An antibody Fv against a head-to-tail joining protein

A phenylalanine, set in a β-strand between two glutamates, was the most distinctive residue of this site on a head-to-tail joining protein. Around it lay valines, several aspartates and a short helix. The binder was an antibody Fv with a heavy chain (HC) and a light chain (LC), each numbered sequentially. All structures and outcomes here were computed, and none was tested by experiment.

Target sequence: MIGGDDWGVFFDPDDFADSAVWDTQAGEFVEIDGIFEAGREVVLAGDGAGISAIMPVLTVASDSVPATAAQGDDLEVRDKNFRVADLQPDGSGLTRVILERV

Starting design: VH: EVQLVESGGGLVQPGGSLRLSCAASGFTLSDYIMHWVRQAPGKGLEWVASIRTDRGTTSYADSVKGRFTISADTSKNTAYLQMNSLRAEDTAVYYCARVPLLKIGGYTELGPMDYWGQGTLVTVSS VL: DIQMTQSPSSLSASVGDRVTITCRASQSFRNAVAWYQQKPGKAPKLLIYSATTLQSGVPSRFSGSRSGTDFTLTISSLQPEDFATYYCQQRGLDSATFGQGTKVEIK

Co-folded model of the target and the binder:
Amino acid sequence: MIGGDDWGVFFDPDDFADSAVWDTQAGEFVEIDGIFEAGREVVLAGDGAGISAIMPVLTVASDSVPATAAQGDDLEVRDKNFRVADLQPDGSGLTRVILERV
Amino acid sequence: EVQLVESGGGLVQPGGSLRLSCAASGFTLSDYIMHWVRQAPGKGLEWVASIRTDRGTTSYADSVKGRFTISADTSKNTAYLQMNSLRAEDTAVYYCARVPLLKIGGYTELGPMDYWGQGTLVTVSS
Amino acid sequence: DIQMTQSPSSLSASVGDRVTITCRASQSFRNAVAWYQQKPGKAPKLLIYSATTLQSGVPSRFSGSRSGTDFTLTISSLQPEDFATYYCQQRGLDSATFGQGTKVEIK
């Protein structure tokens, strides 16, 4: 488990090898660092039943999430454009940013 | 006051080389992304290259990859564009411009090209 | 890569006219659009960034707007000093793409 005050103090911002650009619908245009995974199994909140899907995910420090971040924001990483589908904080100081191709 | 002063332009033969300088004053290079943008006579603006000294990263337009190298000397607060294997289509006024980097908590706001130098002319002609 | 298609390529207008310049991005899109003014023999000058935010010191007759992938620069009442070429720009993390430019001529 990476992040948080317990074992999370082992993570280092330099371990976030991918730089991304996040353009929030509210007008923030920011750079963040994270770990990009092109296909990761994630559970999406569904009506009545969780749905598992393979989605691109950017894992970031939770304090790197822009203040106006929301579903539907635009994000570029690895020279590809995505839309933010979901934000899944893990309680350990990391947030999984669930992405979909645009 | 903020100033960006380009120099090093001139007349050069095809296949030749030039080195452009962008001397900055009134700000520290590491607080900005430095860009080169060119404009052929009577034509529009074309982005060429960028350098970010805080991370040591560079980027290039496809039209110049492998021929041009952007660099910086933070002790002289100066960015450079080394141009090799010059072609007639490289004839242009070359501007340097800056983009601010503003740290806010755990992320960085990226600004526009808020200041431009006056440019230096490069002419590639036999 | 994102392409910016700017229109018109030129226009002629009288002092006091409302002038509209449009830039279309090739992809669905970002607030990271800026507008620049360039007068002959001079470097470009920033007018608007983040699609709609007026740069400090720029007159309030300039405004920017966005609708989907269409971005618009408007001059609400054209002045003689507004004779210039205007460029839209989209940028990524460390790169940029400019529109082809719109030359505004005062009639």
């Amino acid at each position: 488990m990476i992040g948080g005050d317990d074992w999370g103090v082992f993570f280092d911002p330099d371990d976030f090898a991918d730089s991304a650009v996040w353009d929030t619908q509210a007008g923030e245009f920011v750079e963040i660092d994270g770990i990009f995974e092109a296909g990761r199994e994630v559970v999406l909140a569904g009506d009545g039943a969780g749905i598992s899907a393979i989605m691109p995910v950017l894992t970031v420090a939770s304090d790197s999430v822009p203040a106006t971040a929301a579903q539907g924001d635009d994000l570029e990483v690895r020279d590809k454009n995505f839309r933010v589908a979901d934000l899944q904080p893990d309680g350990s100081g990391l947030t999984r940013v669930i992405l979909e191709r645009v | 006051e903020v100033q960006l002063v380009e120099s090093g332009g001139g007349l050069v033969q095809p296949g030749g080389s030039l080195r452009l300088s962008c001397a900055a004053s009134g700000f520290t290079l590491s607080d900005y992304i430095m860009h080169w943008v060119r404009q052929a006579p009577g034509k529009g603006l074309e982005w060429v290259a960028s350098i970010r000294t805080d991370r040591g990263t560079t980027s290039y337009a496809d039209s110049v990859k492998g021929r041009f190298t952007i660099s910086a000397d933070t002790s002289k607060n100066t960015a450079y564009l080394q141009m090799n294997s010059l072609r007639a289509e490289d004839t242009a006024v070359y501007y340097c411009a800056r983009v601010p980097l503003l740290k806010i908590g755990g992320y960085t706001e990226l600004g526009p090209m808020d200041y431009w130098g006056q440019g230096t002319l490069v002419t590639v002609s036999s | 890569d994102i392409q910016m298609t700017q229109s018109p390529s030129s226009l002629s207008a009288s002092v006091g006219d409302r002038v509209t310049i449009t830039c279309r991005a090739s992809q669905s899109f970002r607030n990271a659009v800026a507008w620049y003014q360039q007068k002959p023999g001079k470097a470009p000058k920033l007018l608007i960034y983040s699609a709609t935010t007026l740069q400090s010191g720029v007159p309030s007759r300039f405004s920017g707007s966005r609708s989907g992938t269409d971005f618009t620069l408007t001059i609400s009442s054209l002045q003689p000093e507004d004779f210039a070429t205007y460029y839209c720009q989209q940028r990524g993390l460390d790169s940029a793409t400019f529109g082809q430019g719109t030359k505004v001529e005062i009639k």

Each trial was compared with the baseline, the best design up to that point. Binder residues are marked HC or LC, and unmarked residues belong to the target.

The first trial was HC Leu110→Ile, in CDR-H3. The leucine made a backbone hydrogen bond with Phe29 and lay against Phe29, Val30 and Glu31. Put simply, the mutation was predicted to make the binder stick more tightly, and it entered the baseline. Isoleucine kept all but the Val30 contact, so added contacts did not explain the gain. Its β-branched side chain may have favored the extended backbone needed to pair with a strand.

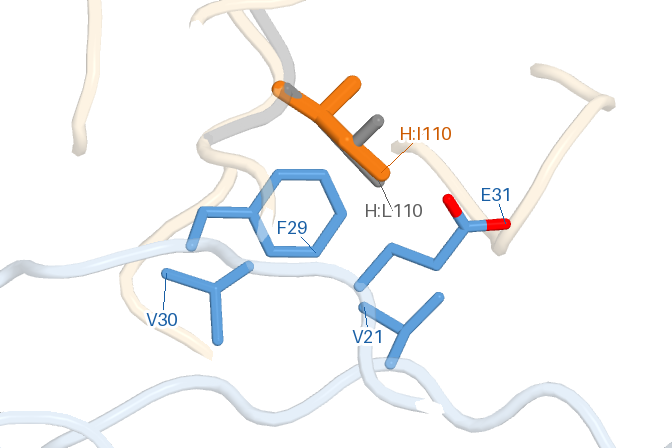
HC Leu110→Ile beside Phe29, Val30 and Glu31, with the old side chain gray, the new one orange and target residues blue. Each close-up shows one of several predicted models, with close polar atoms joined by dashes; a bond that most other predictions lack is treated as absent in the text.

The next trial combined HC Gly106→Glu with LC Ser50→Ala. The glycine's backbone hydrogen-bonded to Ser64, while the serine grazed Gly27. The bottom line was much poorer predicted binding. Glutamate rested on Asp63 and Ser64 without the hydrogen bond, and alanine made no lasting contact. The lost bond was a plausible cause, although the two mutations could not be separated.

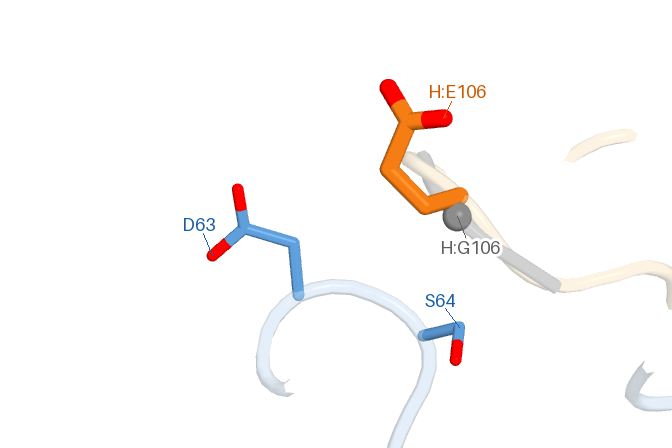
HC Gly106→Glu near Asp63 and Ser64.

HC Gly106→Phe then replaced the same Ser64-bonded glycine on its own. The modelled complex was likely far looser than the baseline's. The ring met Asp63 and Ser64, but the hydrogen bond disappeared. Since phenylalanine is uncharged, the trouble probably lay in having a bulky side chain where the backbone needed to approach the helix.

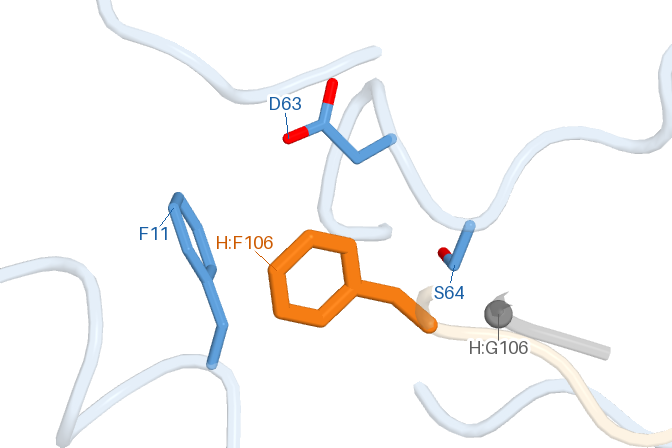
HC Gly106→Phe with Phe11, Asp63 and Ser64.

HC Glu109→Val was paired with LC Phe29→His. The old residues rested on Val30 and Asp74, respectively. Against the target, this variant was predicted to perform on par with the baseline, and it was not kept. Both replacements made only glancing contacts, while HC Ile110 gained Val30. Neither original side chain seemed essential.

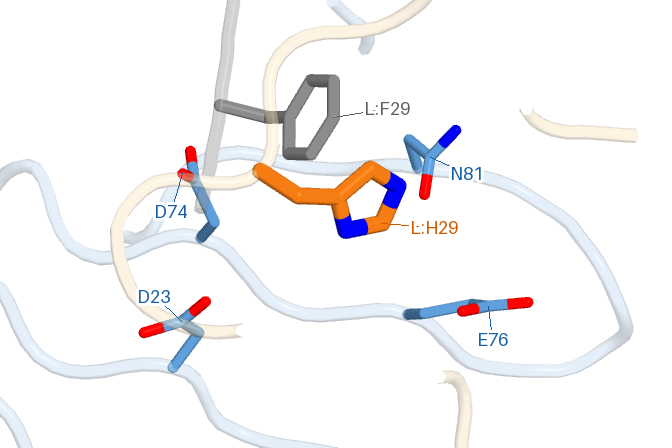
LC Phe29→His among Asp23, Asp74, Glu76 and Asn81.

HC Thr108→Ala altered a residue whose backbone paired with that of Glu31. With alanine present, the binder's hold was expected to loosen. The backbone bond survived and other residues even gained contacts, so the contacts offered no explanation. Threonine's preference for extended conformations may have steadied the loop.

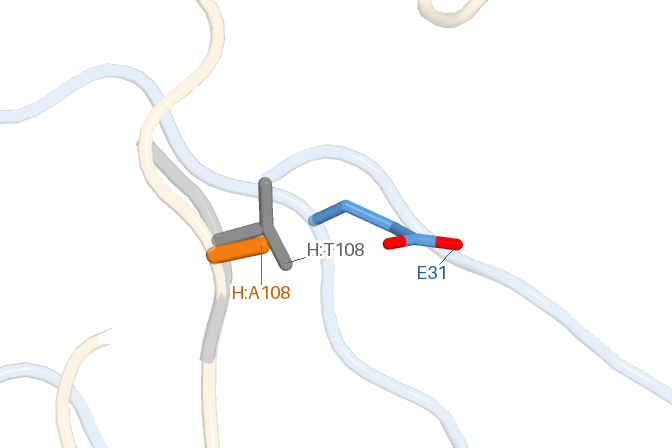
HC Thr108→Ala beside Glu31.

LC Arg91→His changed the CDR-L3 residue lying against the target's Phe29. The mutation greatly weakened predicted binding, and the variant could not be placed reliably on the target. Histidine, shorter and mostly neutral, probably could not reproduce the way a long, cationic arginine covers an aromatic ring.

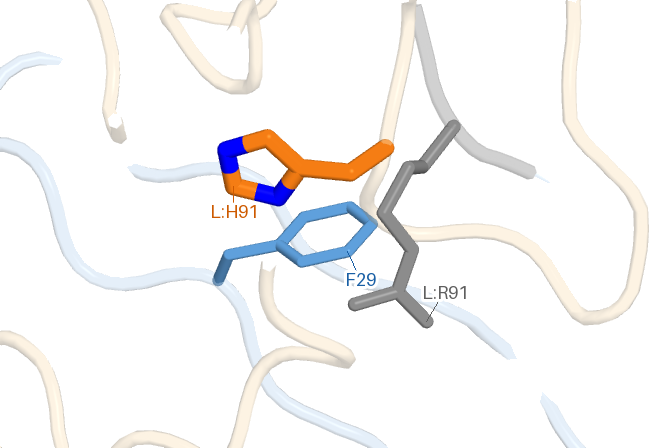
LC Arg91→His near target Phe29, with the variant superposed on the baseline pose.

LC Gly92→Phe added a ring where glycine had only brushed the target's Phe29. In short, the binder was predicted to stick just as before, and the baseline stood. The new residue skimmed Phe29 and Glu76, apparently finding room but little to grip.

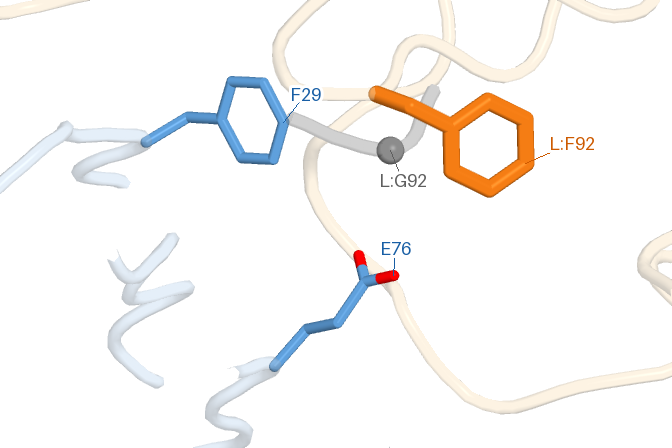
LC Gly92→Phe near target Phe29 and Glu76.

HC Gly106→Leu and LC Ser50→Ile revisited the glycine bonded to Ser64 and the serine at the edge of Gly27. The computed verdict was much poorer binding. Isoleucine settled against Gly27, and leucine against Asp63 and Ser64, again without the hydrogen bond. The resemblance to the lone phenylalanine mutation suggested that losing the glycine did the damage.

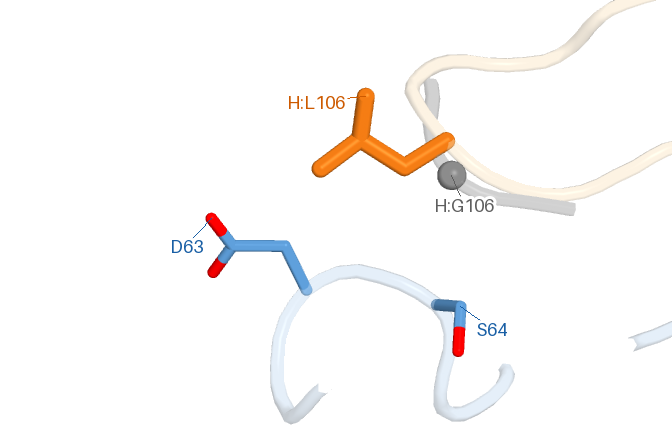
HC Gly106→Leu against Asp63 and Ser64.

LC Asn31→Trp replaced a CDR-L1 residue that touched Asp23 and hydrogen-bonded to it and to the Thr24 backbone. The modelled complex was likely no different in strength, and the mutation was set aside. Tryptophan spread across Val21, Asp23, Phe29, Asp74, Leu75 and Glu76 but made neither bond. Broader packing may simply have offset the lost polar contacts.

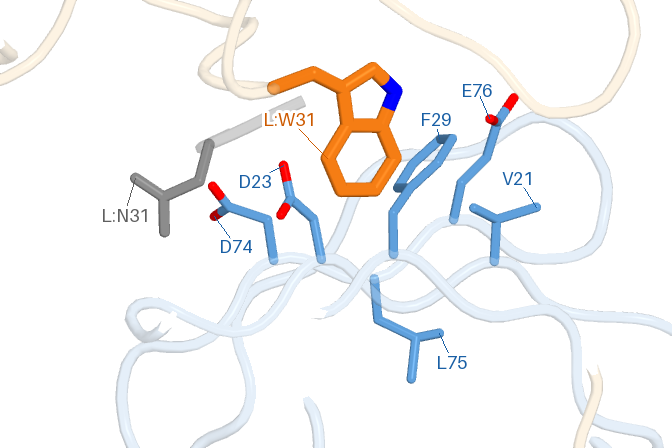
LC Asn31→Trp with Val21, Asp23, target Phe29 and Glu76, the old binder superposed on the new pose.

LC Arg91→Leu returned to the arginine on the target's Phe29. This variant performed worse than the baseline in the prediction. Leucine still lay against the ring, so nonpolar contact alone seemed insufficient. Arginine may also have supplied a cation–π attraction, or a useful charge near an acidic surface.

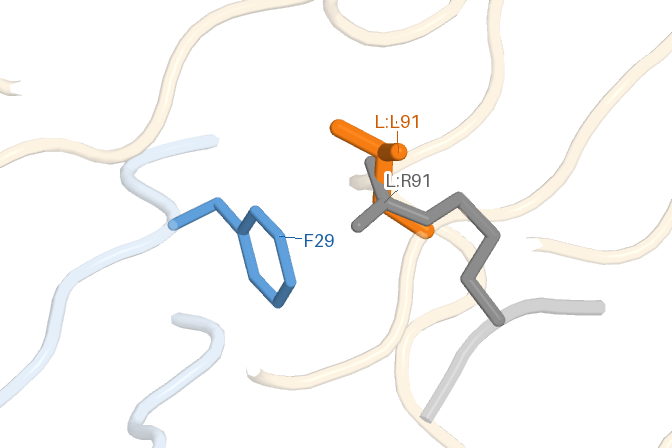
LC Arg91→Leu against target Phe29.

HC Gly106→Tyr came with LC Arg30→Lys. The glycine bonded to Ser64, and the arginine formed a salt bridge with Glu76. With both mutations present, the hold was expected to loosen. Tyrosine touched Asp63 and Ser64 without the hydrogen bond, while lysine left Glu76, met Gln25 and made a backbone hydrogen bond to Asp23. Either change could have contributed.

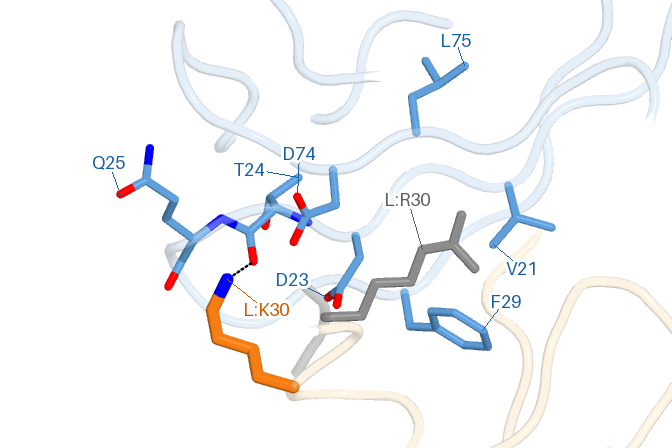
LC Arg30→Lys near Asp23, Thr24 and Gln25.

HC Arg52→Ile and LC Leu93→Phe both lay near Glu31. The arginine made a salt bridge with it, and the leucine rested on it and on Val21. Together they sharply weakened predicted binding, leaving no dependable model of the complex. Isoleucine could not pair with a carboxylate, and the larger ring might have crowded Val21, but neither was tested alone.

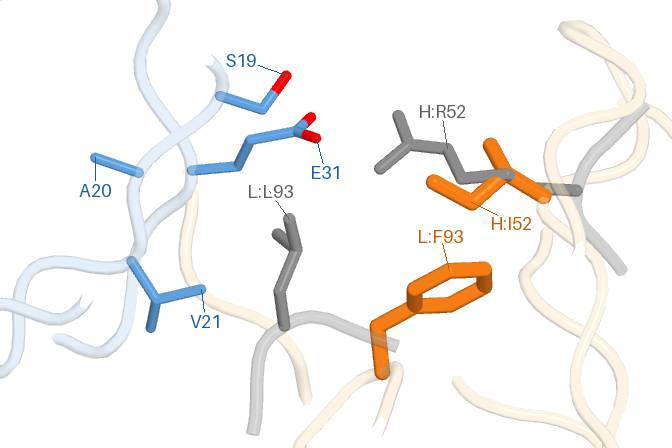
LC Leu93→Phe and HC Arg52→Ile near Val21 and Glu31, with the variant superposed on the baseline pose.

LC Ala32→Val was combined with LC Gly92→Arg. The alanine touched the target's Phe29 and made a backbone hydrogen bond to Asp23, while the glycine grazed Phe29. Put simply, the pair was predicted to make the binder stick more tightly, and both joined the baseline. Valine packed against Asp23 and Phe29 without that bond, and arginine only skimmed Phe29. HC Tyr107 gained Ile32, HC Ile110 gained Val30 and LC Phe29 gained Asn81, although LC Asn31 lost two hydrogen bonds. Fuller packing or added positive charge could have helped, and neither mutation could be credited alone.

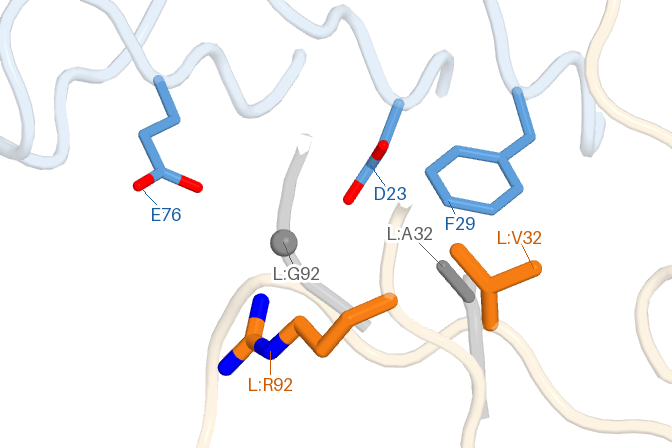
LC Ala32→Val and LC Gly92→Arg around Asp23, target Phe29 and Glu76.

HC Arg55→Glu was tried with HC Thr108→Glu. The arginine bridged to Glu31 and Asp33 and hydrogen-bonded to Ser19, while the threonine's backbone paired with Glu31. The upshot was far poorer predicted binding, with no trustworthy placement. Two new carboxylates beside an acidic strand probably turned attraction into repulsion.

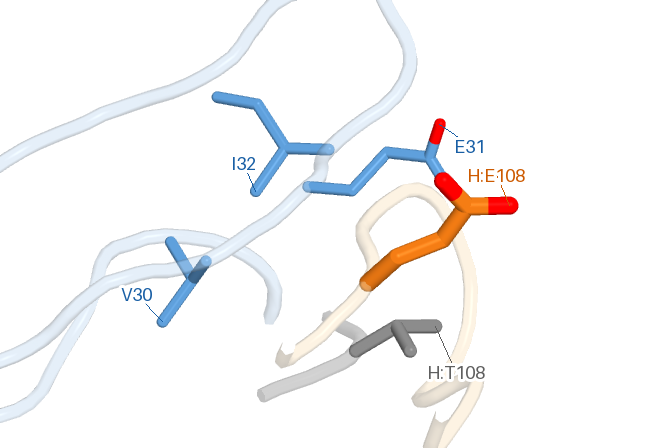
HC Thr108→Glu beside Val30, Glu31 and Ile32, with the variant superposed on the baseline pose.

HC Gly106→His accompanied HC Ile110→Met. In this baseline the glycine's backbone bonded to both Asp63 and Ser64, and the isoleucine paired with Phe29 and covered Phe29, Val30 and Glu31. The modelled complex was likely far looser, and its arrangement was uncertain. Losing the glycine might have sufficed, though methionine also lacked the β-branch.

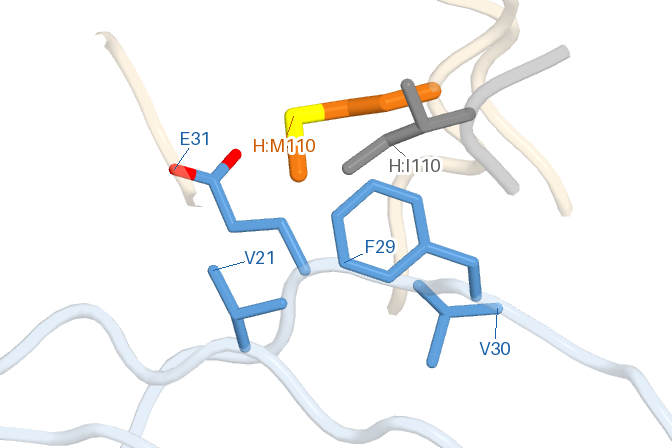
HC Ile110→Met near Val21, target Phe29, Val30 and Glu31.

HC Ile110→Leu restored the starting residue where isoleucine spanned Phe29, Val30 and Glu31. The variant was predicted to perform far worse than the baseline. Leucine kept the backbone bond but packed only on Phe29. Despite some new contacts elsewhere, HC Tyr107 lost Ile32 and LC Arg30 lost a salt bridge with Asp23. The branch position thus appeared to influence how both chains sat on the target.

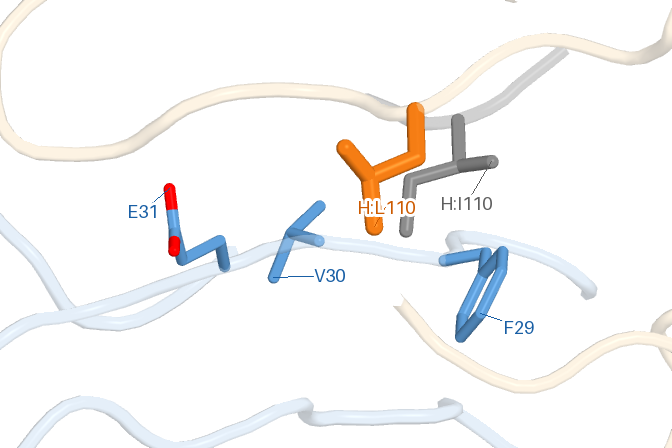
HC Ile110→Leu along target Phe29, Val30 and Glu31.

HC Arg52→Leu and LC Arg91→Lys replaced the arginines facing Glu31 and the target's Phe29, respectively. With these in place, the hold was expected to loosen greatly, and no credible bound arrangement emerged. Leucine could not form the salt bridge, and lysine retained the charge but lacked the flat guanidinium group. Their separate costs remained unknown.

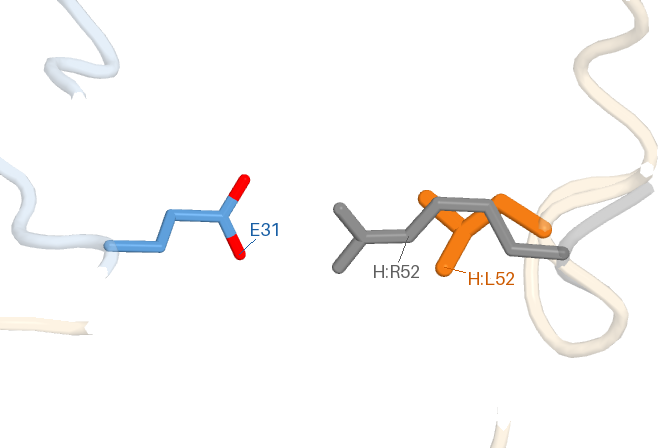
HC Arg52→Leu near Glu31, with the variant superposed on the baseline pose.

HC Gly105→Ile changed a residue in faint contact with Asp63. The mutation weakened predicted binding. Isoleucine made no firmer contact, while HC Gly106 lost its backbone bond to Asp63, HC Tyr107 lost Val65 and LC Arg30 stopped packing on Asp23. This glycine probably allowed the loop to bend against the helix.

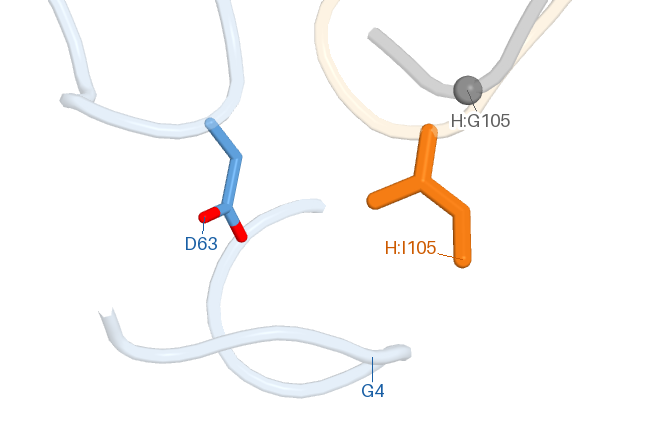
HC Gly105→Ile near Gly4 and Asp63.

The best design overall carried HC Leu110→Ile, LC Ala32→Val and LC Gly92→Arg. It was predicted to bind far better than the starting design, with moderate confidence in the modelled interface.

Final design: VH: EVQLVESGGGLVQPGGSLRLSCAASGFTLSDYIMHWVRQAPGKGLEWVASIRTDRGTTSYADSVKGRFTISADTSKNTAYLQMNSLRAEDTAVYYCARVPLLKIGGYTEIGPMDYWGQGTLVTVSS VL: DIQMTQSPSSLSASVGDRVTITCRASQSFRNVVAWYQQKPGKAPKLLIYSATTLQSGVPSRFSGSRSGTDFTLTISSLQPEDFATYYCQQRRLDSATFGQGTKVEIK

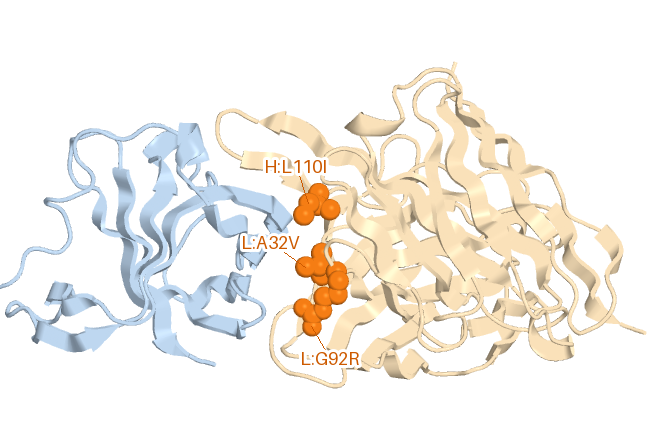
The final complex, with the target pale blue, the binder pale orange and the mutated side chains as orange spheres.

For this target, the predictions favored a CDR-H3 that paired with the strand from Phe29 to Glu31 through β-branched residues, HC Thr108 and HC Ile110. They favored glycines at HC positions 105 and 106, beside Asp63 and Ser64. HC Tyr107, never varied, bonded to Glu28 and covered Val30, Ile32 and Ser64 to Pro66. The target's Phe29 was best met by LC Arg91, with LC Val32 alongside and LC Leu93 on neighboring Val21. Arginines also answered the acidic rim: HC Arg52 and HC Arg55 at Glu31 and Asp33, and LC Arg30 at Asp23 and Glu76, although these three were replaced only in paired mutations.

The predictions argued against bulk at the two CDR-H3 glycines, loss of the β-branches or those arginines, and new acids near Glu31. Large aromatics at LC positions 31 and 92 were tolerated but brought no computed gain.